Target, an FeS cluster biogenesis domain-containing protein from Lactobacillaceae: MKLTITSEALKRINKIMTPNDVLVLDVDDGSGGFSKSYLKHLEYQLLIVDRKILPAEFDQTLVSNIGPIYFSKDTEWFLYQNMRIEFKANSSTYRLWSTTGLLGSLPIKRAVPKAVAEIELE

Starting design, a 91-residue helical minibinder: SDDEEMVELNEEFIEEYPDEAVEFWRRLKREVYEEGLSIDEGFERIVEFLEERLPEEGRRLIRRFAPDRLREHLAYFVKLLRRALRRAERQ

Co-folded model of the target and the binder:
């Protein structure tokens, strides 16, 4: 499972990372809408997390050109063998792609794990 | 389109047979999270489940999709299964 970051996105992500940080690819499973045009109405996000407080369930890694990106088994259902992050200058946003198309916008943000579990989907 | 038809078949299945879908998801969750089944093996279980229960056009679509496209549809079905369980547990 591999993730490639385009050069402009890579520069921008590297500027906000510190040596103490790791990257987590996460999916916030929205209970979204009635739109049938959204084959992939999943809320992907790239989290910047202090390595000392990374929760234990994020024990799997993607191979990427920025180093390992962590994910959980809960997220693995929604990940693909080849993914790509790009930066869109027009809107100053990131996008996540699979080989078959756009997965969605990809907010990148610093996060601190909560005592309450993230969305635990059954 | 093939994508639209597959989405419709999966959504219609969940809507029509929610109890069977929920029971399948509970079993699959135990296998994957408690008993060591891999996610790839979990997707194989979902394919078997759908092939046994969807009409012939659904089975043909499953065989026609490229692997990554099929995985997208199976991931969407996982989302539908999770939603079905949440609804059932609110009762």
């Amino acid at each position: 499972m591999k993730l490639t970051i385009t050069s402009e996105a890579l520069k921008r992500i590297n500027k906000i990372m510190t040596p103490n940080d790791v990257l987590v690819l996460d999916v916030d499973d929205g209970s979204g809408g009635f739109s049938k045009s959204y084959l992939k109405h999943l809320e992907y996000q790239l989290l910047i997390v202090d390595r000392k407080i990374l929760p234990a369930e994020f024990d799997q890694t993607l191979v990427s050109n920025i180093g390992p990106i962590y994910f959980s088994k809960d997220t693995e259902w929604f990940l693909y063998q080849n993914m790509r992050i790009e930066f869109k200058a027009n809107s100053s946003t990131y996008r996540l792609w699979s080989t078959t198309g756009l997965l969605g916008s990809l907010p990148i943000k610093r996060a601190v794990p909560k005592a309450v579990a993230e969305i635990e989907l059954e | 389109s093939d994508d639209e038809e597959m989405v419709e078949l999966n959504e219609e299945f969940i809507e029509e047979y929610p109890d069977e879908a929920v029971e399948f998801w509970r079993r699959l969750k135990r296998e994957v999270y408690e008993e060591g089944l891999s996610i790839d093996e979990g997707f194989e279980r979902i394919v078997e489940f759908l092939e046994e229960r969807l009409p012939e056009e659904g089975r043909r679509l499953i065989r026609r999709f490229a692997p990554d496209r099929l995985r997208e549809h199976l991931a969407y079905f996982v989302k539908l299964l999770r939603r079905a369980l949440r609804r059932a547990e609110r009762q």

The site includes the target's helical Asp74, Glu76, Trp77 and Phe78, the loop residues Leu79, Tyr80 and Thr100, and the strand residues Asp29 and Leu42. Helices 2, 3 and 5 of the starting binder meet this surface. All structures and binding outcomes here are computed, and none has been tested by experiment. Each trial mutates the parent sequence, meaning the best binder so far.

Trial 1 changes Leu28 to Arg and Arg82 to Lys. Leu28, in helix 2, rests on target Trp77; Arg82, in helix 5, hydrogen-bonds to the target's Asp74 backbone and lies against Phe78. Is the variant predicted to bind worse than the parent sequence?

Prediction: Yes, worse. Arg28 makes no lasting contact. Lys82 stays on Phe78 and forms salt bridges with target Asp29 and Asp74, while binder Tyr76 reaches target Lys40. Lost hydrophobic cover on Trp77 may outweigh these gains.

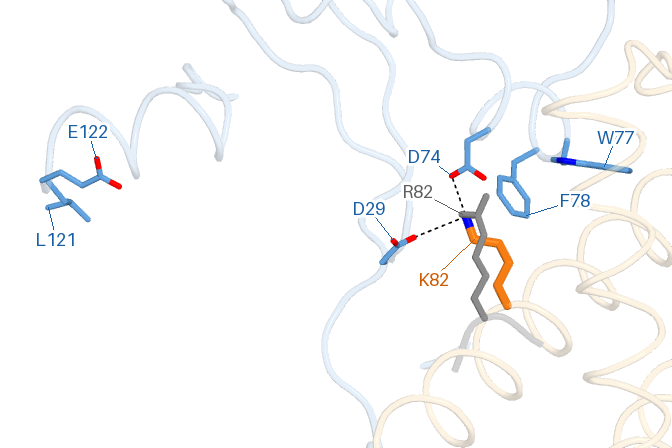
Arg82 to Lys near target Asp29, Asp74 and Phe78, with the old side chain gray, the new one orange and target residues blue. In every panel, a dashed line is a polar contact in that particular model; the description keeps to bonds found in a majority of the models.

Trial 2 changes Phe43 to Tyr and Val78 to Pro. Phe43, in helix 3, touches target Trp77, and Val78, in helix 5, touches Trp77 and Phe78. Should this help binding, hinder it, or neither?

Prediction: A large hindrance. No reliable bound structure emerges. Proline may disrupt the helix, and the added hydroxyl may suit nonpolar surroundings poorly.

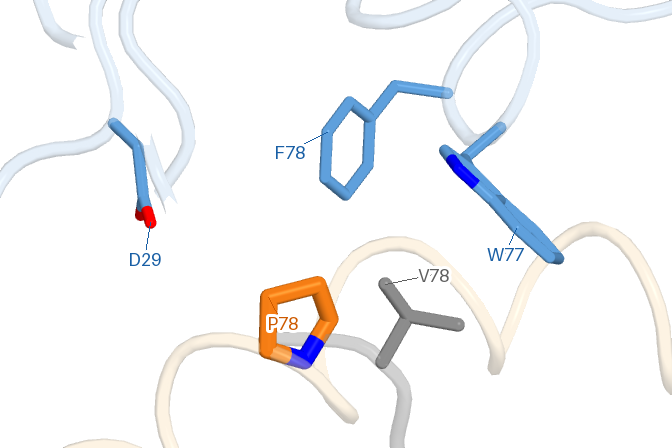
Val78 to Pro, overlaid on the parent's pose, with target Trp77 and Phe78.

Trial 3 pairs Leu28 to Arg with Arg71 to Gln. Leu28 contacts target Trp77; Arg71, in helix 5, lies on target Tyr80 and hydrogen-bonds to the Leu79 backbone. Is the variant expected to outperform the parent sequence?

Prediction: No, it underperforms. Gln71 keeps Tyr80 but loses the hydrogen bond, and Arg28 again leaves Trp77. Both Arg28 variants fare worse, which casts suspicion on a charge there without isolating it.

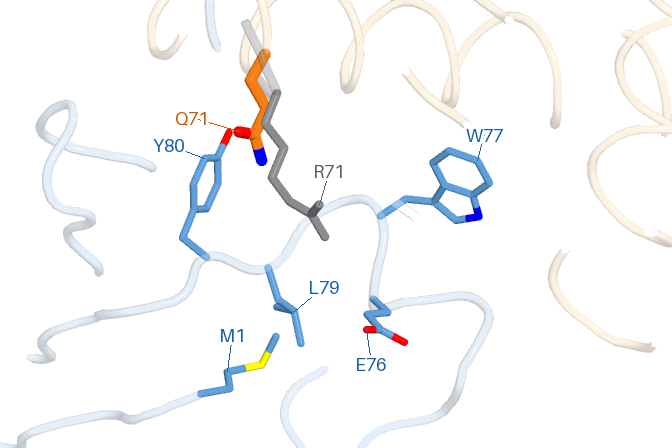
Arg71 to Gln beside target Leu79 and Tyr80.

Trial 4 changes Tyr33 to Val and Arg86 to Leu. Tyr33, in helix 2, hydrogen-bonds to target Asp74 and Trp77; Arg86, in helix 5, forms a salt bridge with target Asp29. Is the effect on modelled affinity enhancing, neutral or detrimental?

Prediction: Neutral. Val33 only grazes target Lys73, and Leu86 only grazes Asp29. The lost polar bonds seem dispensable, perhaps because water can replace them.

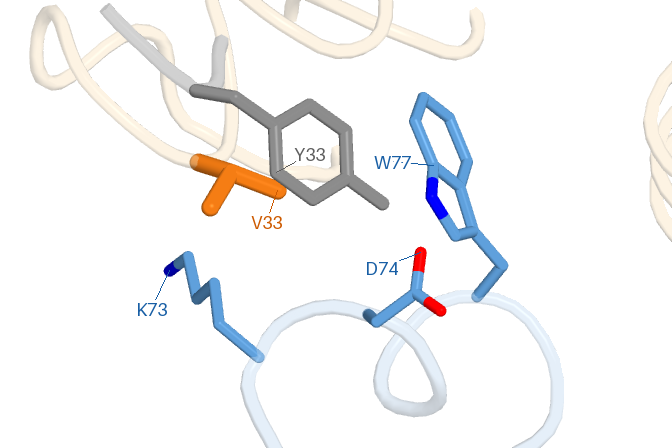
Tyr33 to Val near target Lys73, Asp74 and Trp77.

Trial 5 changes Glu72 to Leu in helix 5, where the glutamate lies against target Tyr80 and hydrogen-bonds to Thr100. Is predicted binding worse?

Prediction: No, the two are comparable. Leu72 just brushes target Leu42 and Tyr80, and binder Val78 slips off target Phe78. The bond to Thr100 apparently adds little.

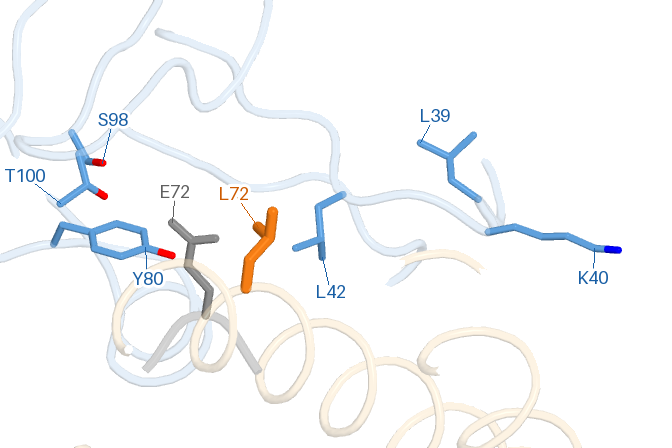
Glu72 to Leu among target Leu42, Tyr80 and Thr100.

Trial 6 changes Phe43 to Met and Ile46 to Lys, both in helix 3. Phe43 sits against target Trp77, which Ile46 scarcely reaches. What is the computed verdict: help, hindrance or neither?

Prediction: A severe hindrance. The binder finds no dependable placement. Losing a ring and putting a charge in a probably sheltered position could unsettle the packing around Trp77.

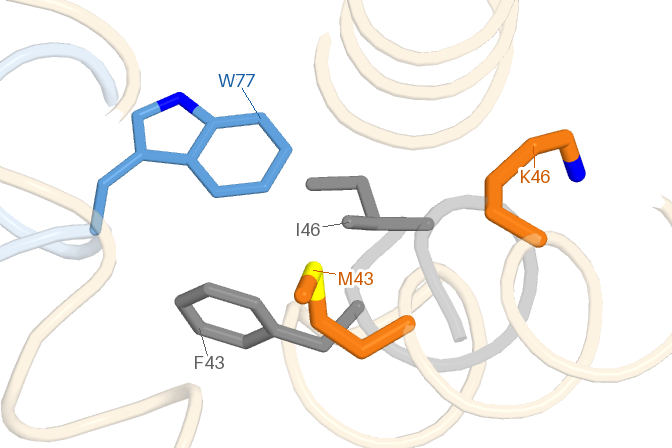
Phe43 to Met and Ile46 to Lys, overlaid on the parent's pose, with target Trp77.

Trial 7 changes Leu50 to Met and Glu72 to Gln. Leu50, in helix 3, has no persistent target contact, while Glu72 meets target Tyr80 and Thr100. Does the variant outperform the parent sequence in the model?

Prediction: Yes, it does, and it becomes the parent sequence, with both mutations carried forward. Met50 stays off the target, and Gln72 keeps Tyr80 without the Thr100 bond. The contacts do not explain the gain, and neither mutation can take sole credit.

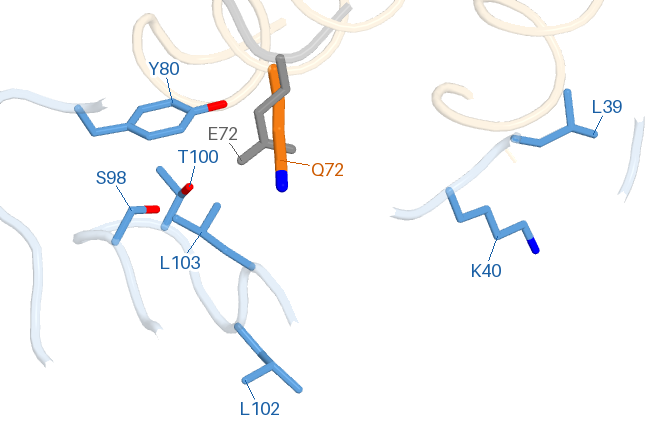
Glu72 to Gln near target Leu39, Tyr80 and Thr100.

Trial 8 changes Asp68 to Ile and Gln72 to Trp in helix 5. Asp68 hydrogen-bonds to target Thr99 and touches Thr100; Gln72 rests on target Tyr80. Would the effect on predicted affinity be enhancing, neutral or detrimental?

Prediction: Neutral. Ile68 lies against Tyr80 and Thr100, Trp72 reaches target Leu42, and binder Tyr76 loses target Tyr38. New hydrophobic contacts may simply offset those given up.

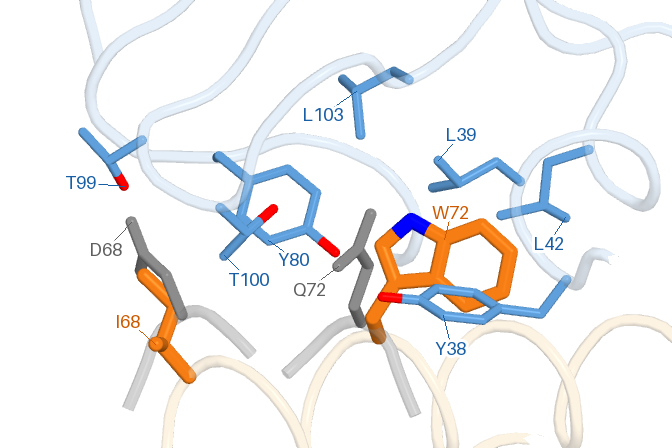
Gln72 to Trp and Asp68 to Ile, with target Leu42, Tyr80, Thr99 and Thr100.

Trial 9 changes Pro55 to Asp in a loop with no lasting target contact. Is the variant expected to bind worse?

Prediction: Yes, worse. Asp55 also stays off the target, yet binder Ile39 loses target Lys73. The contacts offer no direct explanation, though proline's rigidity may help position the helices.

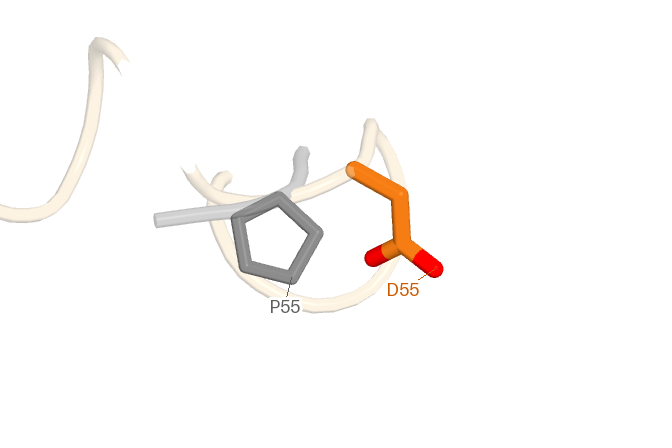
Pro55 to Asp, with no target residue near enough to draw.

Trial 10 changes Arg90 to Leu at the end of helix 5, where the arginine has no steady hold on the target. Should it help binding, hinder it, or neither?

Prediction: Neither, really. Leu90 makes no regular contact either, so this position probably lies outside the interface.

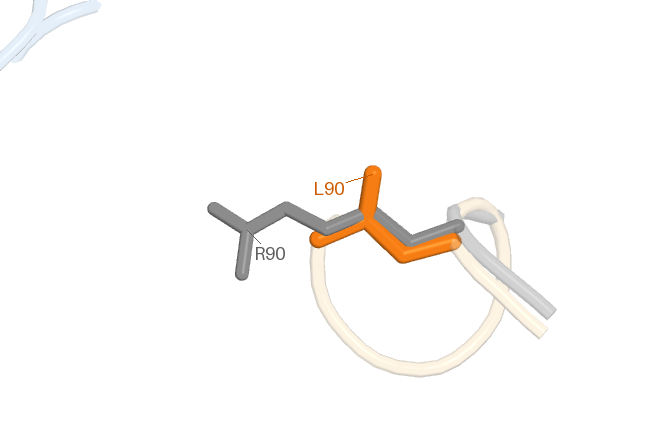
Arg90 to Leu, with the old binder overlaid on the new pose and no target residue in range.

Trial 11 changes Phe43 to Met alone, replacing the ring that meets target Trp77. Is this predicted to outperform the parent sequence?

Prediction: No, it underperforms. Met43 still touches Trp77, but a flexible chain likely supports the indole less well than a rigid ring. The milder loss than in trial 6 suggests Lys46 did harm there, although the parents differ.

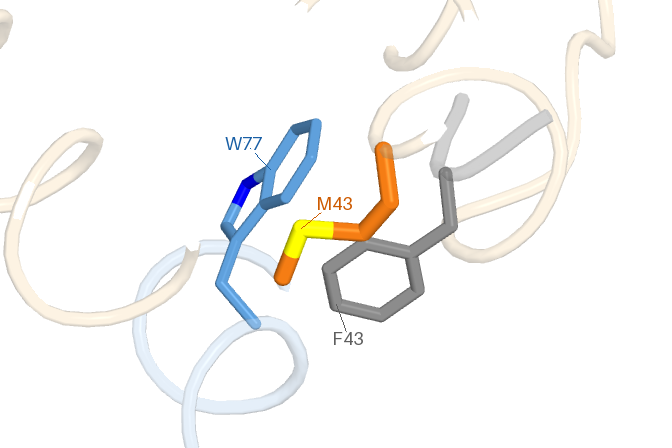
Phe43 to Met beside target Trp77.

Trial 12 changes Val78 to Ala and Arg83 to Leu in helix 5. Val78 contacts target Trp77, while Arg83 has no stable partner on the target. Is the effect on computed affinity enhancing, neutral or detrimental?

Prediction: Strongly detrimental. Ala78 hardly reaches target Trp77 and Phe78, and the binder shifts. Leu83 and Arg86 settle on target Asp29, among other new contacts, but binder Val32 and Ile39 leave target Lys73, and Tyr33 loses its hydrogen bond to Trp77. Alanine may leave a gap beside the aromatic pair.

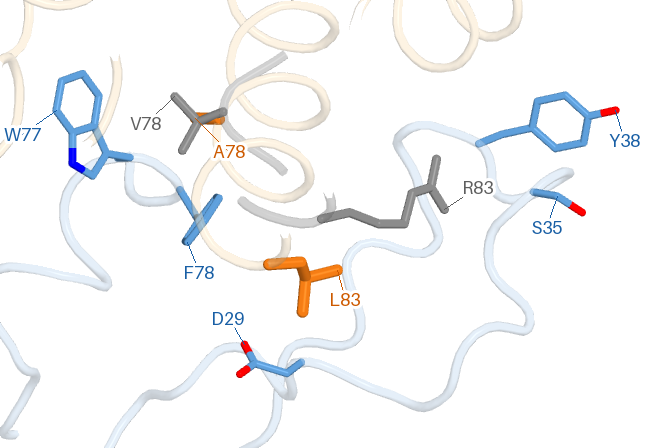
Arg83 to Leu and Val78 to Ala, with target Asp29, Trp77 and Phe78.

Trial 13 changes Ile39 to Pro and Val78 to Ile. Ile39, in helix 3, lies against target Lys73, Glu76 and Trp77, and Val78 against Trp77. Is modelled binding worse?

Prediction: Yes, far worse. Pro39 keeps Glu76 and Trp77, and Ile78 touches both Trp77 and Phe78. However, Lys73 is released, binder Tyr33 loses its bond to Trp77, and binder Tyr76 leaves target Tyr38. Proline may distort helix 3, or isoleucine may crowd the interface.

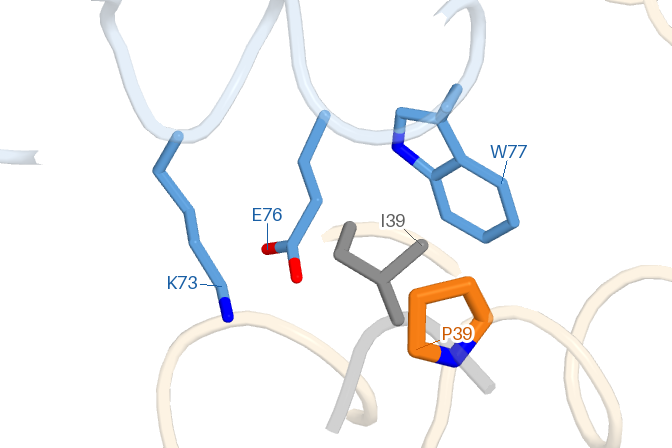
Ile39 to Pro near target Lys73, Glu76 and Trp77.

Trial 14 changes Arg82 to Gln. The arginine hydrogen-bonds to the target's Asp74 backbone and rests on Phe78. What is the predicted verdict for binding: help, hindrance or neither?

Prediction: A large help, and this variant becomes the parent sequence. Gln82 keeps both interactions and also packs against Asp74. The binder shifts, bringing in helix 1: its Asp3 and Glu4 meet target Phe34, and its Val7 meets target His41. Some contacts with target Lys73 and Tyr38 are lost. The shorter, neutral side chain may allow this broader fit while still supplying the hydrogen bond.

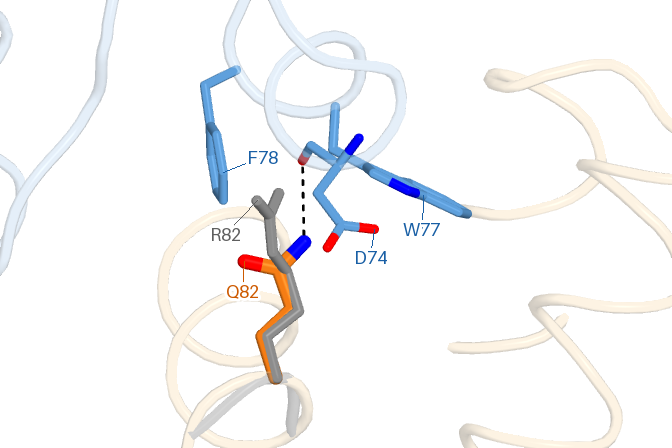
Arg82 to Gln, with the old binder overlaid on the new pose, beside target Asp74, Trp77 and Phe78.

Trial 15 changes Phe43 to Leu, where the phenylalanine still meets target Trp77. Is the variant expected to outperform the parent sequence?

Prediction: No, it falls short. Leu43 keeps the contact, and binder Arg71 gains a hydrogen bond to the target's Leu79 backbone. As with methionine, hydrophobicity alone seems unable to replace the ring's size and shape.

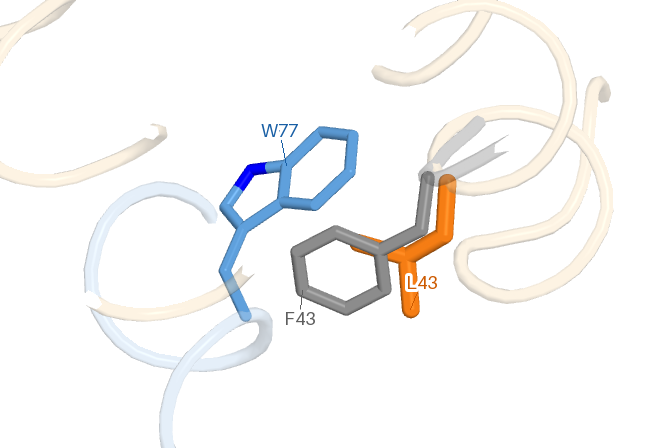
Phe43 to Leu beside target Trp77.

Trial 16 changes Gln82 to Glu and Arg86 to Pro. Gln82 engages target Asp74 and Phe78; Arg86 now has no lasting target contact. Is the effect on predicted affinity enhancing, neutral or detrimental?

Prediction: Strongly detrimental. No trustworthy complex emerges. Glutamate lacks glutamine's hydrogen-bond donor and may repel Asp74, while proline could break helix 5.

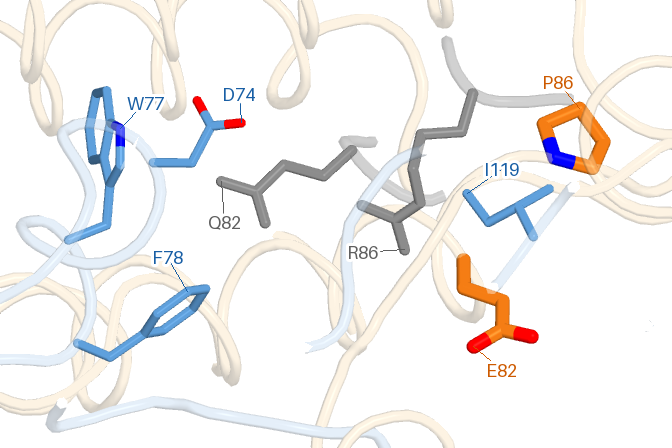
Gln82 to Glu and Arg86 to Pro, overlaid on the parent's pose, with target Asp74, Trp77 and Phe78.

Trial 17 changes Val78 to Leu and Arg86 to Leu. Val78 nestles against target Trp77 and Phe78, and Arg86 has no steady partner there. Is computed binding worse?

Prediction: Yes, much worse. The model cannot place the binder with confidence. Leu86 was tolerated in trial 4, albeit in an earlier parent, so a poor fit of the larger Leu78 is the likelier cause.

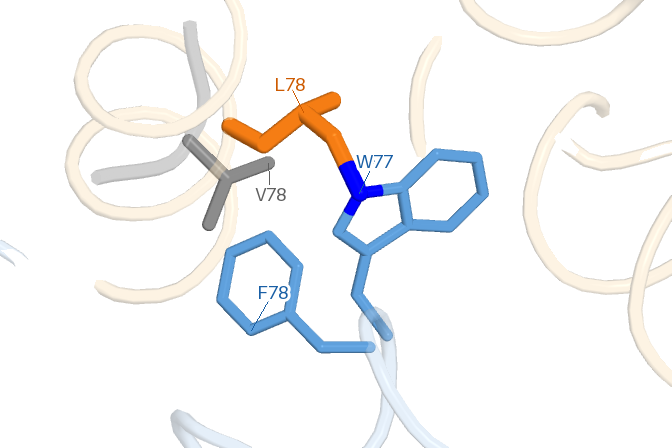
Val78 to Leu beside target Trp77 and Phe78.

Trial 18 changes Glu4 to Phe and Arg71 to Phe. Glu4, in helix 1, touches target Phe34, and Arg71 lies on target Tyr80. Should this help binding, hinder it, or neither?

Prediction: A hindrance. Phe71 keeps Tyr80, but Phe4 meets target Lys36 instead of Phe34. Binder Asp3 and Val7 lose target Phe34 and His41, and binder Arg69 loses its bond to the target's Ser35 backbone. A restored salt bridge from binder Arg86 to target Asp29 apparently cannot make up for the disturbed helix 1.

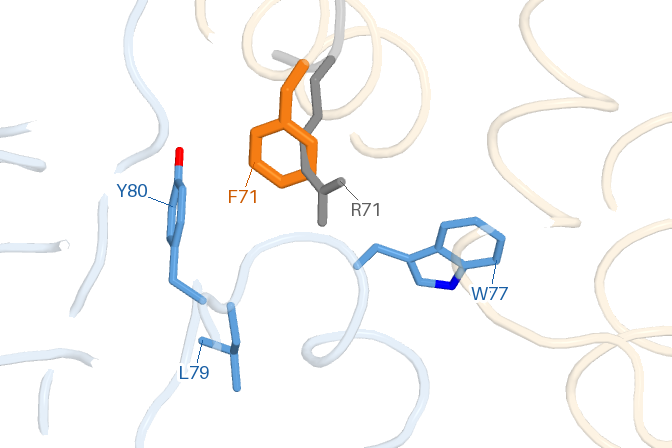
Arg71 to Phe near target Trp77, Leu79 and Tyr80.

The best design comes from trial 14 and carries Leu50 to Met, Glu72 to Gln and Arg82 to Gln. It is predicted to bind far better than the start, with a confidently modelled interface.

Final sequence: SDDEEMVELNEEFIEEYPDEAVEFWRRLKREVYEEGLSIDEGFERIVEFMEERLPEEGRRLIRRFAPDRLRQHLAYFVKLLQRALRRAERQ

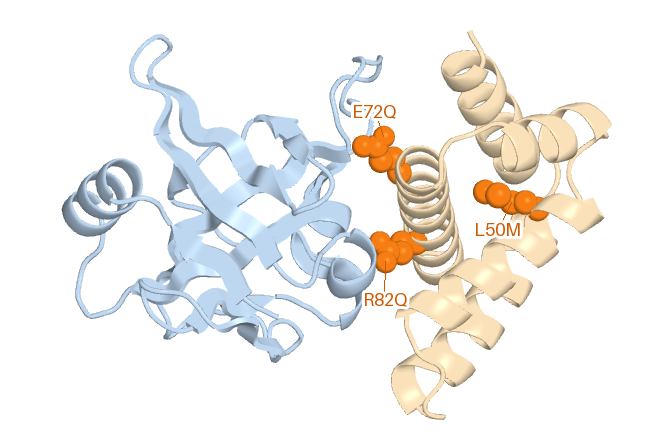
The whole final complex, target pale blue and binder pale orange, with side chains that differ from the start as orange spheres.

The predictions favor a close hydrophobic fit around target Trp77 and Phe78, supplied by binder Trp25, Leu28, Val32, Ile39, Phe43, Ala75 and Val78. Position 43 does best with phenylalanine. Position 78 appears to need valine's compact shape, though every replacement came with a second mutation.

The clearest predicted gain comes from neutral Gln82 at the target's Asp74 backbone, in a pose that brings helix 1 onto target Phe34 and His41. Binder Gln72, kept together with Met50, ends up against target Ser37 and Tyr38, while binder Arg71 covers target Tyr80 and Arg83 pairs with target Asp29. Positions 33, 68, 72 and 90 look more tolerant.

The predictions argue for keeping the loop's Pro55 and, from paired mutations only, for avoiding prolines in the contacting helices, positive charges at 28 and 46, a negative charge at 82, and phenylalanines at 4 and 71.